User: What is the target, and where is the binding site?

Reply: It is ThiS, a small sulfur-carrier protein of thiamine biosynthesis, from Carboxydocella. The site spans several strands and adjoining loops, with hydrophobic side chains next to charged ones. Every structure and binding effect discussed here is a computed prediction rather than a measurement.

User: The target sequence is MVEILLNGQPTSIEAGTTIAALLASKNLNPQLVVVEVNREIIDRNRFAEVALNPGDQVEIVKFLGGG

The starting binder, a nanobody, is QVQLVESGGGLVQAGGTLKLSCAASGSISVFPIMAWYRQAPGKQRELVASIGREGTTDYADSVKGRFTISKDNAENTLYLRMNSLKPEDTAVYYCKAYVYRRGKLNSYWGQGTQVTVSS

Structure prediction before any mutation:
């Protein structure tokens, strides 16, 4: 287990967890969120390939629009 | 570039109410997301509340039922109404906007406004 900051909160995740796996664990639709890692907005097409590291500052902000 | 300027902070007794404002230099009706964050001394900046283009909101568990995010598109202003304030709410509060520029999503921060809740 490694620790990241998720929306400012210490959060334990399994080593090697990708952005896609983190979103799935939180029941979050990747089409409906913006994800930043260390102040970089990560394109959605990279969510499955970007693994999170200890100490990463991760922001997940929902697109809260529904028409 | 989008400029964001927060105001409305101050010193308030526990149980009190404050309303924060964030004036934007652009038309917020087209911003996909605006949000309030806060940073207490010695702690990391944390997401407090967010609002989408069409007005749907989301809140951190620590503030649900006490804080209300809203916006006024005509005035290009984002708000945070804070009720039932606790000493734990003491922090610098920051406005953040996500904005598309030339098809790419960018984010912008304000400079922050101090909220101090005394017991």
């Amino acid at each position: 287990m490694v620790e990241i900051l998720l929306n400012g909160q210490p959060t334990s995740i399994e080593a090697g967890t990708t952005i896609a796996a983190l979103l799935a664990s939180k029941n979050l639709n990747p089409q409906l969120v913006v994800v930043e890692v260390n102040r970089e907005i990560i394109d959605r097409n990279r969510f499955a390939e970007v693994a999170l590291n200890p100490g990463d500052q991760v922001e997940i902000v929902k697109f809260l629009g529904g028409g | 570039q989008v400029q964001l300027v927060e105001s409305g902070g101050g010193l308030v007794q526990a149980g009190g109410t404050l309303k924060l404002s964030c004036a934007a230099s652009g038309s917020i009706s087209v911003f996909p997301i605006m949000a309030w964050y806060r940073q207490a001394p010695g702690k990391q900046r944390e997401l407090v509340a967010s609002i989408g283009r069409e007005g749907t909101t989301d809140y951190a568990d620590s503030v649900k039922g006490r804080f209300t995010i809203s916006k006024d598109n005509a005035e290009n202003t984002l708000y945070l109404r804070m009720n039932s304030l606790k000493p734990e709410d003491t922090a610098v509060y920051y406005c953040k906007a996500y904005v598309y520029r030339r098809g790419k999503l960018n984010s912008y921060w304000g400079q922050g406004t101090q909220v101090t809740v005394s017991s």

How do they meet?

Reply: Numbering runs sequentially along each chain, without an antibody scheme. The binder's CDR loops cover target Val34, Glu36, Ile41 and Val61 through Leu64, while its framework reaches target Leu5, Asn7, Gln9, Gln57 and Glu59. All mutations are in the binder, and each variant is built on and compared with the incumbent, the best design so far.

User: Tyr98 in CDR3 packs against target Val34, Glu36, Ile41 and Val61, and hydrogen-bonds to Glu36. Which way would arginine in place of Tyr98 move predicted binding?

Reply: Downward, by prediction, so the starting design stays. No reliable pose emerges. Arginine could pair with a glutamate, but it probably replaces the ring poorly against these hydrophobic residues.

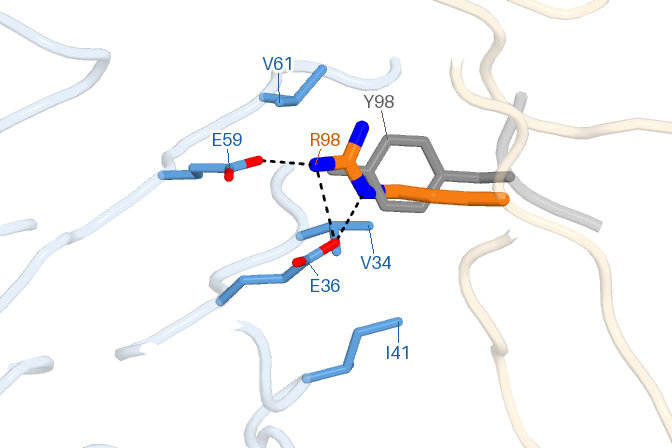
Arginine in place of Tyr98 near target Val34, Glu36, Ile41, Glu59 and Val61, with the old side chain gray, the new one orange and target residues blue. The close-ups each come from a single predicted structure, whose polar contacts are dashed; the description keeps to bonds found in a majority of the models.

User: Gly52 in CDR2 grazes target Leu64, and Ser107 in CDR3 grazes target Glu36 and Ile41. Would leucine in place of Gly52, with lysine in place of Ser107, raise or lower predicted binding?

Reply: Lower it, most likely. The binder's placement becomes uncertain. Both mutations add bulk, so crowding is plausible, but neither can be singled out.

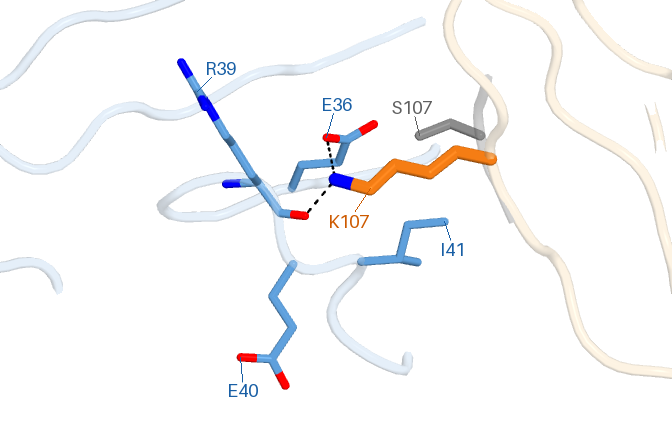
Lysine in place of Ser107, with target Glu36, Arg39, Glu40 and Ile41.

User: Ser50 in CDR2 lightly touches target Val61 and Leu64. Is threonine in place of Ser50, with alanine in place of Ser107, expected to strengthen binding?

Reply: No, it is probably neutral, and the incumbent stays. Thr50 brushes target Val61, and Ala107 keeps the serine's faint contacts. These small swaps seem to alter little.

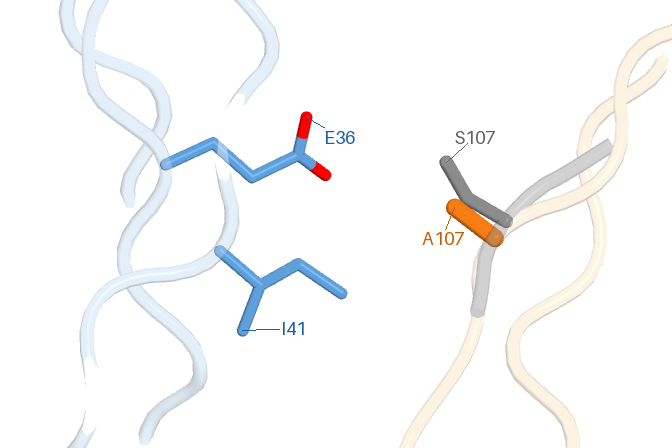
Alanine in place of Ser107, with target Glu36 and Ile41.

User: Does tryptophan in place of Tyr98, the ring lying against target Val34, Glu36, Ile41 and Val61, weaken or strengthen modelled binding?

Reply: It is predicted to strengthen it, and this variant becomes the incumbent. Trp98 hydrogen-bonds to target Glu36 and packs on Val61. Binder Lys96, already paired with target Glu36, gains a salt bridge to Glu59, and binder Ser107 gains a hydrogen bond to Glu36. The indole may settle CDR3 into a better polar network, outweighing its fewer packing partners and a new approach of like charges between binder Arg45 and target Arg39.

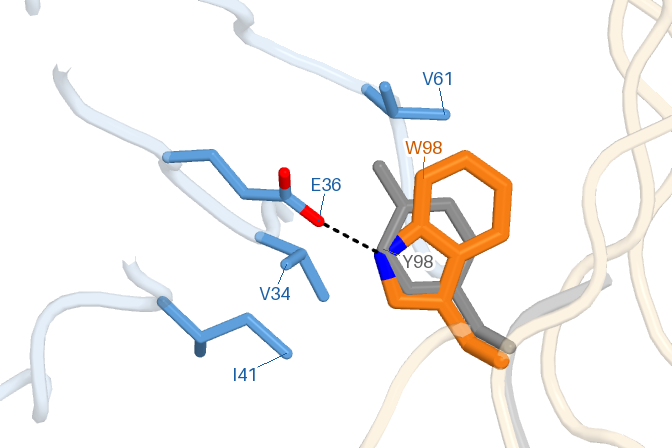
Tryptophan in place of Tyr98, with target Val34, Glu36, Ile41 and Val61.

User: Ile33 in CDR1 rests on target Val34, Val61 and Phe63, and Tyr100 in CDR3 skims Phe63. True or false: lysine in place of Ile33, with serine in place of Tyr100, would outperform the incumbent.

Reply: False, it is predicted to underperform badly. Lys33 keeps target Val61 and Phe63, while Ser100 has no steady contact. Binder Trp98 and Leu105 now reach target Phe63, but framework hydrogen bonds to target Asn7 and Gln9 disappear. A charge in this hydrophobic patch may shift the whole binder, though the lost ring could contribute.

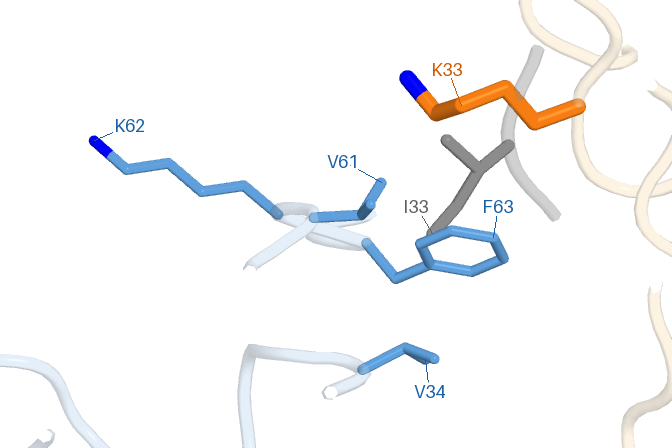
Lysine in place of Ile33, with target Val34, Val61, Lys62 and Phe63.

User: Lys96, Trp98 and Ser107 all bond to target Glu36, with Lys96 also reaching Glu59 and Trp98 Val61. Would tyrosine in place of Lys96, lysine in place of Trp98 and arginine in place of Ser107 hurt the interaction?

Reply: Yes, it likely hurts a great deal, and no convincing pose is found. The variant carries more positive charge, which suggests that the acidic patch needs well-placed partners and that charge alone is insufficient.

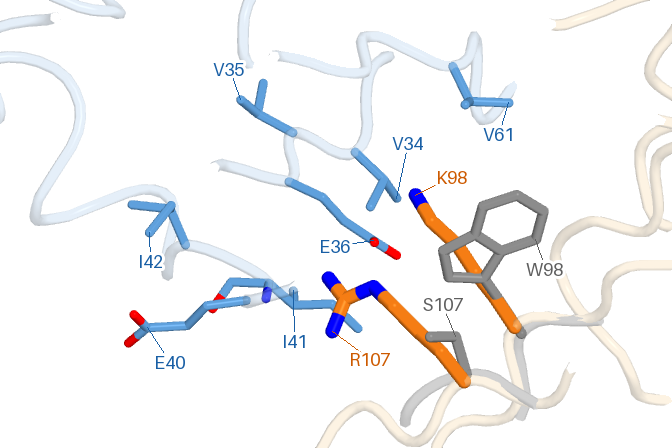
Lysine in place of Trp98 and arginine in place of Ser107, laid onto the earlier design's pose, with target residues including Val34, Glu36, Glu40, Ile41 and Val61.

User: Ser50 brushes target Val61, and Asn106 in CDR3 brushes target Ile41. Which way would asparagine in place of Ser50, with aspartate in place of Asn106, move computed binding?

Reply: Downward, in the model. Asn50 packs on target Val61 and hydrogen-bonds to the Lys62 backbone, and Asp106 still brushes Ile41. However, binder Ser107 loses its bond to target Glu36. An added negative charge near that glutamate may offset the new contacts.

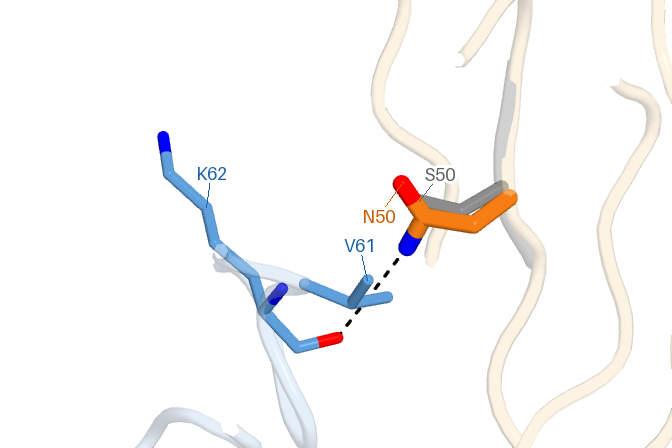
Asparagine in place of Ser50, with target Val61 and Lys62.

User: Asp58 in CDR2 forms a salt bridge with target Lys62, Lys96 pairs with the two target glutamates, and Tyr100 skims target Phe63. Would glycine in place of Asp58, asparagine in place of Lys96 and threonine in place of Tyr100 raise or lower predicted binding?

Reply: Lower it sharply, most likely. The pose is unresolved. Removing salt bridges in two regions at once is a plausible cause, though the individual costs are unknown.

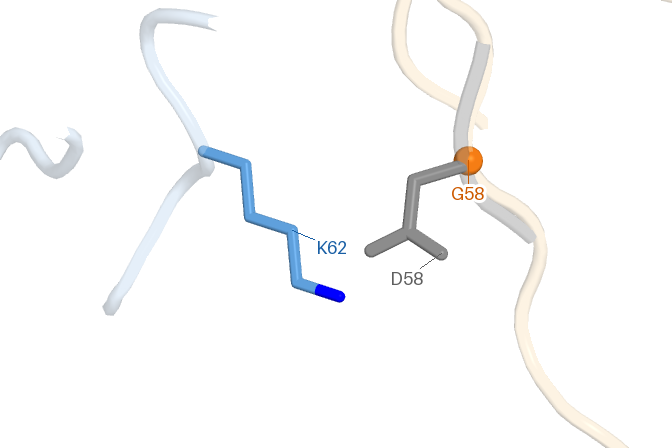
Glycine in place of Asp58, laid onto the earlier design's pose, with target Lys62.

User: Gly52 now has no steady contact, Tyr100 skims target Phe63, and Ser107 bonds to target Glu36. Is serine in place of Gly52, with phenylalanine in place of Tyr100 and threonine in place of Ser107, expected to strengthen binding?

Reply: No, it is probably neutral, so the incumbent remains. Ser52 grazes target Leu64, Phe100 makes no lasting contact, and Thr107 only brushes Glu36 and Ile41. Binder Lys96 also loses its bridge to target Glu59. The contacts don't explain why these losses cost so little.

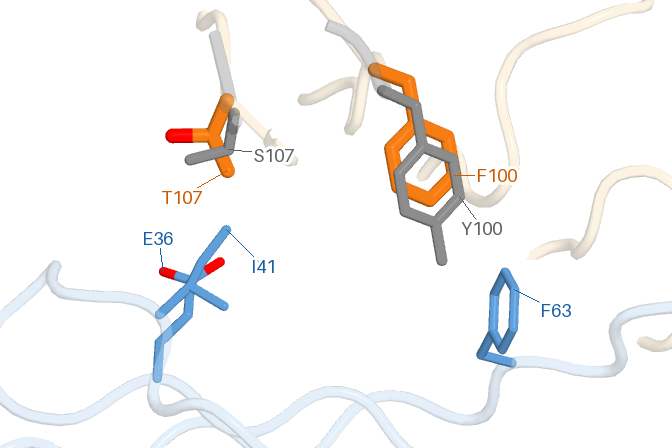
Threonine in place of Ser107 and phenylalanine in place of Tyr100, with target Glu36, Ile41 and Phe63.

User: Pro32 in CDR1 packs against target Phe63, and Thr56 in CDR2 just reaches target Gly65. Does leucine in place of Pro32, with asparagine in place of Thr56, weaken or strengthen modelled binding?

Reply: It strengthens predicted binding greatly, and both mutations enter the incumbent. Leu32 stays on target Phe63, while Asn56 hydrogen-bonds to that residue's backbone and packs on Leu64 and Gly65. An amide suits exposed backbone and leucine suits an aromatic ring, so either or both may be responsible.

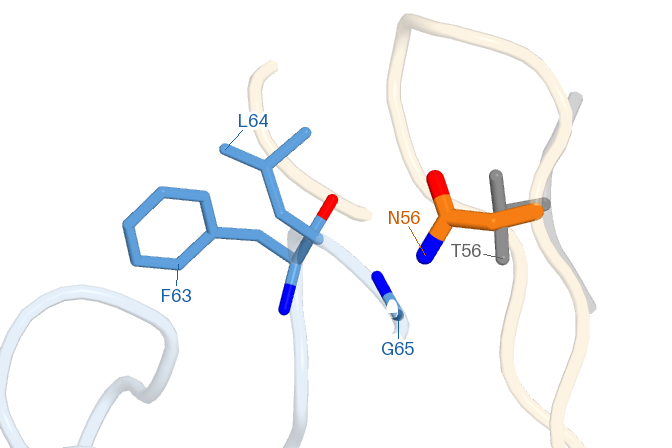
Asparagine in place of Thr56, with target Phe63, Leu64 and Gly65.

User: True or false: histidine in place of Asn106, which grazes target Ile41, would outperform the incumbent.

Reply: False, the two are expected to tie, and asparagine stays. His106 makes the same light contact, and binder Trp98 picks up target Val34. Position 106 seems peripheral.

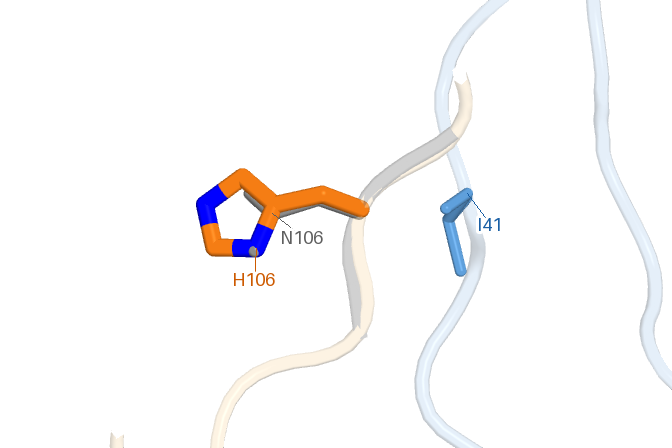
Histidine in place of Asn106, with target Ile41.

User: Leu32 lies against target Phe63, and Asp58 pairs with target Lys62. Would valine in place of Leu32, with asparagine in place of Asp58, hurt the interaction?

Reply: Yes, it likely hurts severely. Val32 hardly reaches target Phe63, and Asn58 touches Lys62 without a salt bridge. Shorter reach and lost charge could each contribute.

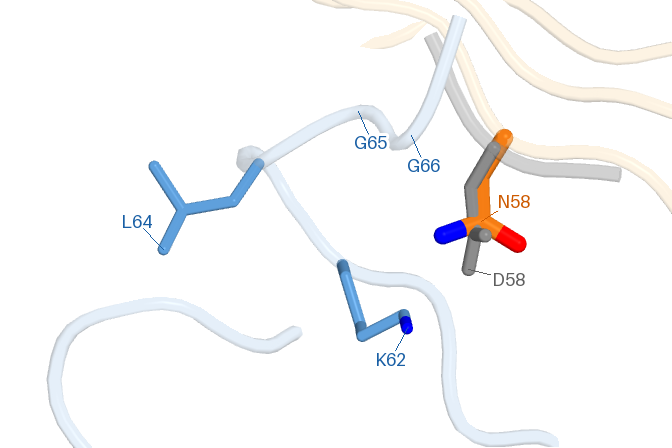
Asparagine in place of Asp58, with target Lys62, Leu64, Gly65 and Gly66.

User: Gly52 and Arg53 in CDR2 both skim target Phe63, and Ser107 bonds to target Glu36. Which way would arginine in place of Gly52, glycine in place of Arg53 and threonine in place of Ser107 move computed binding?

Reply: Steeply downward, by prediction, with no dependable pose. Thr107 appears in an earlier neutral variant, so the CDR2 mutations are the likelier cause.

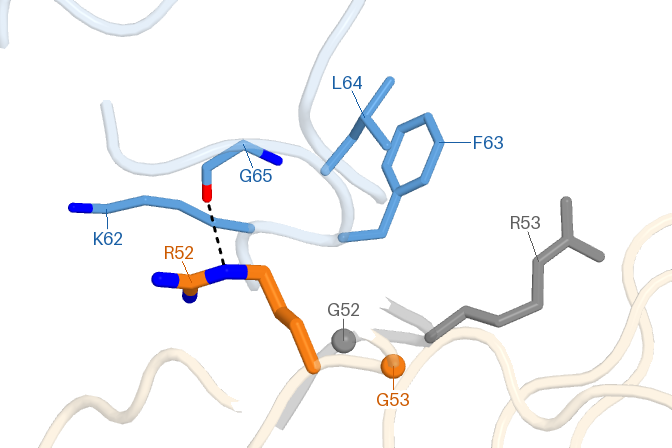
Arginine in place of Gly52 and glycine in place of Arg53, with target Lys62, Phe63, Leu64 and Gly65.

User: Gly52 skims target Phe63, and Asn106 skims target Ile41. Would arginine in place of Gly52, this time with tyrosine in place of Asn106, raise or lower predicted binding?

Reply: Lower it greatly, most likely. Arg52 packs along target Lys62, Phe63 and Leu64 and hydrogen-bonds to the Gly65 backbone, but binder Asn56 loses its hold on that stretch. Tyr106 only grazes target Ile41. The arginine seems to displace a better-fitting neighbor.

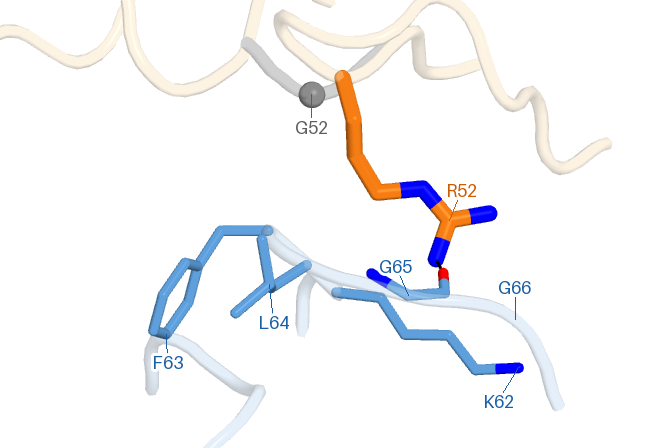
Arginine in place of Gly52, with target Lys62 through Gly66.

User: Leu32 packs on target Phe63, Ile33 on target Val34, Val61 and Phe63, and Glu54 in CDR2 brushes target Leu64. Is lysine in place of Leu32, with valine in place of Ile33 and glycine in place of Glu54, expected to strengthen binding?

Reply: Yes, likely, and all three join the incumbent. Lys32 packs on target Val34 and Phe63, presumably through its hydrocarbon stem. Val33 keeps target Val61 and Phe63, Gly54 has no steady contact, and binder Trp98 gains target Val34. Binder Asn56 loses its backbone hydrogen bond, so the gain may come from a better fit over the hydrophobic patch, though no mutation is isolated.

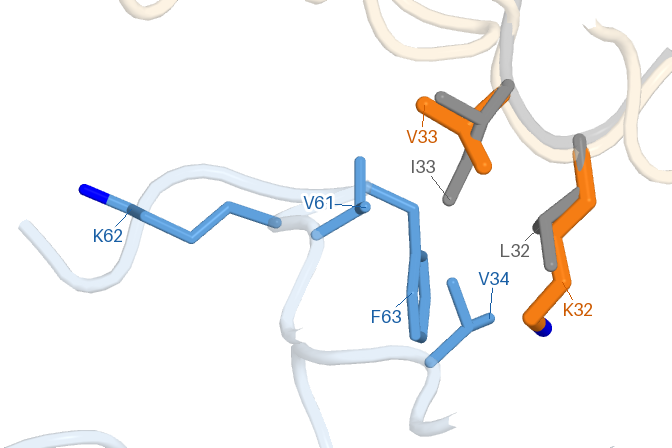
Valine in place of Ile33 and lysine in place of Leu32, with target Val34, Val61, Lys62 and Phe63.

User: Ser50 lightly touches target Val61 and Lys62, and Ser107 bonds to target Glu36. Does valine in place of Ser50, with threonine in place of Ser107, weaken or strengthen modelled binding?

Reply: It is predicted to weaken it greatly, leaving no trustworthy pose. Threonine appears at each position in earlier neutral variants, so losing the hydroxyl at 50 may matter. Those variants have different backgrounds, however.

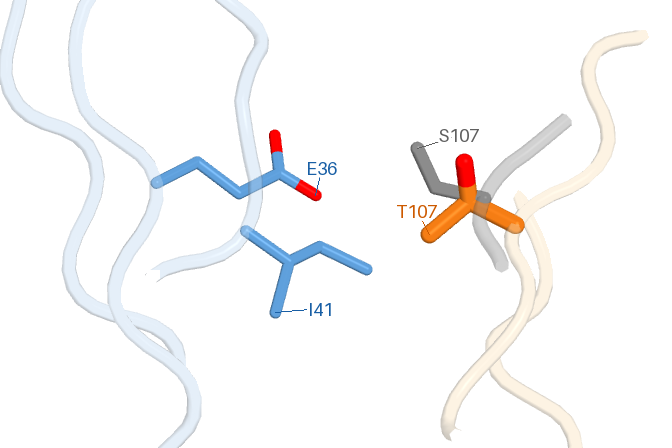
Threonine in place of Ser107, with target Glu36 and Ile41.

User: Leu105 in CDR3 packs against target Val34 and Ile41. True or false: isoleucine in place of Leu105 would outperform the incumbent.

Reply: False, it is expected to underperform. Ile105 keeps both partners, but binder Lys96 loses its bridge to target Glu59. Branching closer to the backbone may nudge CDR3 out of position.

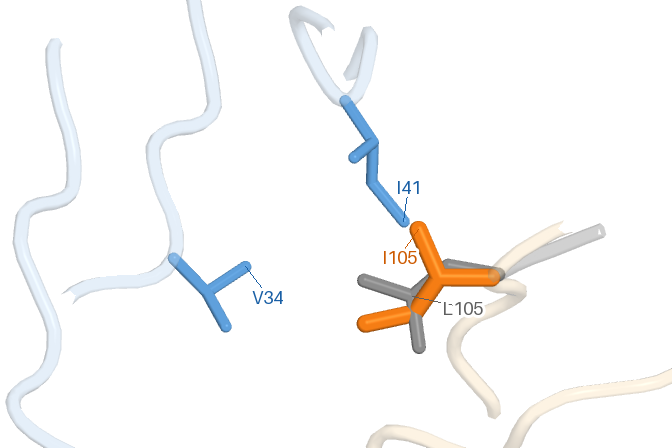
Isoleucine in place of Leu105, with target Val34 and Ile41.

User: Val30 in CDR1 has no steady contact, Lys32 lies on target Val34 and Phe63, and Asn106 grazes target Ile41. Would asparagine in place of Val30, glutamate in place of Lys32 and histidine in place of Asn106 hurt the interaction?

Reply: Yes, it likely hurts badly. Asn30 remains unengaged and His106 grazes target Ile41, while Glu32 loses target Val34 and scarcely meets Phe63. His106 alone is neutral in an earlier design, so suspicion falls mainly on the carboxylate beside the hydrophobic patch.

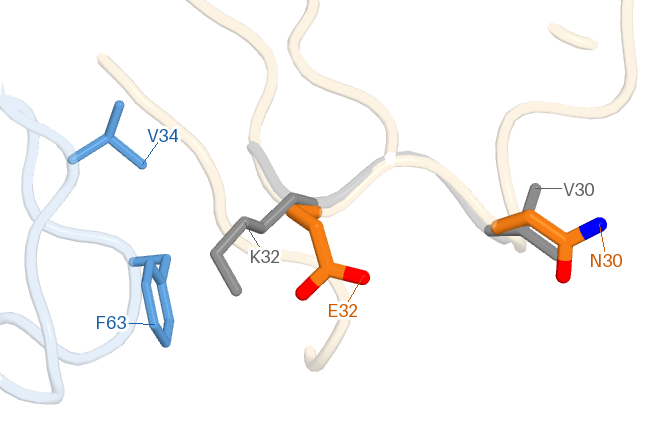
Glutamate in place of Lys32 and asparagine in place of Val30, with target Val34 and Phe63.

User: Which design is best overall?

Reply: The one carrying Lys32, Val33, Gly54, Asn56 and Trp98. Its modelled interface is confident, and it is predicted to bind far better than the start. Its sequence is QVQLVESGGGLVQAGGTLKLSCAASGSISVFKVMAWYRQAPGKQRELVASIGRGGNTDYADSVKGRFTISKDNAENTLYLRMNSLKPEDTAVYYCKAWVYRRGKLNSYWGQGTQVTVSS

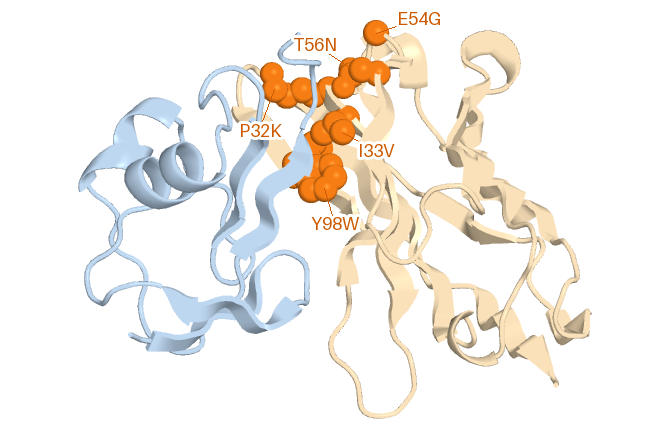
The final complex, with the target pale blue, the binder pale orange and side chains that differ from the start as orange spheres.

User: What does this target want from a binder?

Reply: The predictions favor covering target Val34, Ile41, Val61 and Phe63 with an aromatic at binder position 98, best as tryptophan, leucine at 105, a branched hydrophobe at 33 and a long hydrocarbon stem at 32. Target Glu36 and Glu59 suit binder Lys96, supported by hydrogen bonds from Trp98, Ser107 and framework Tyr37. Binder Asn56 fits against target Leu64 and Gly65, and Asp58 seems worth keeping beside target Lys62, although their salt bridge is absent from the final model. Binder Gln44, Glu46 and Leu47 hold target Leu5, Gln9 and Asn7, respectively.

The predictions disfavor arginine at binder position 98 and isoleucine at 105. With less certainty, since these mutations come in combinations, they also argue against bulk at 52, valine at 50, lysine at 33, valine or glutamate at 32, long basic side chains at 98 or 107, and removing the charges at 58 and 96.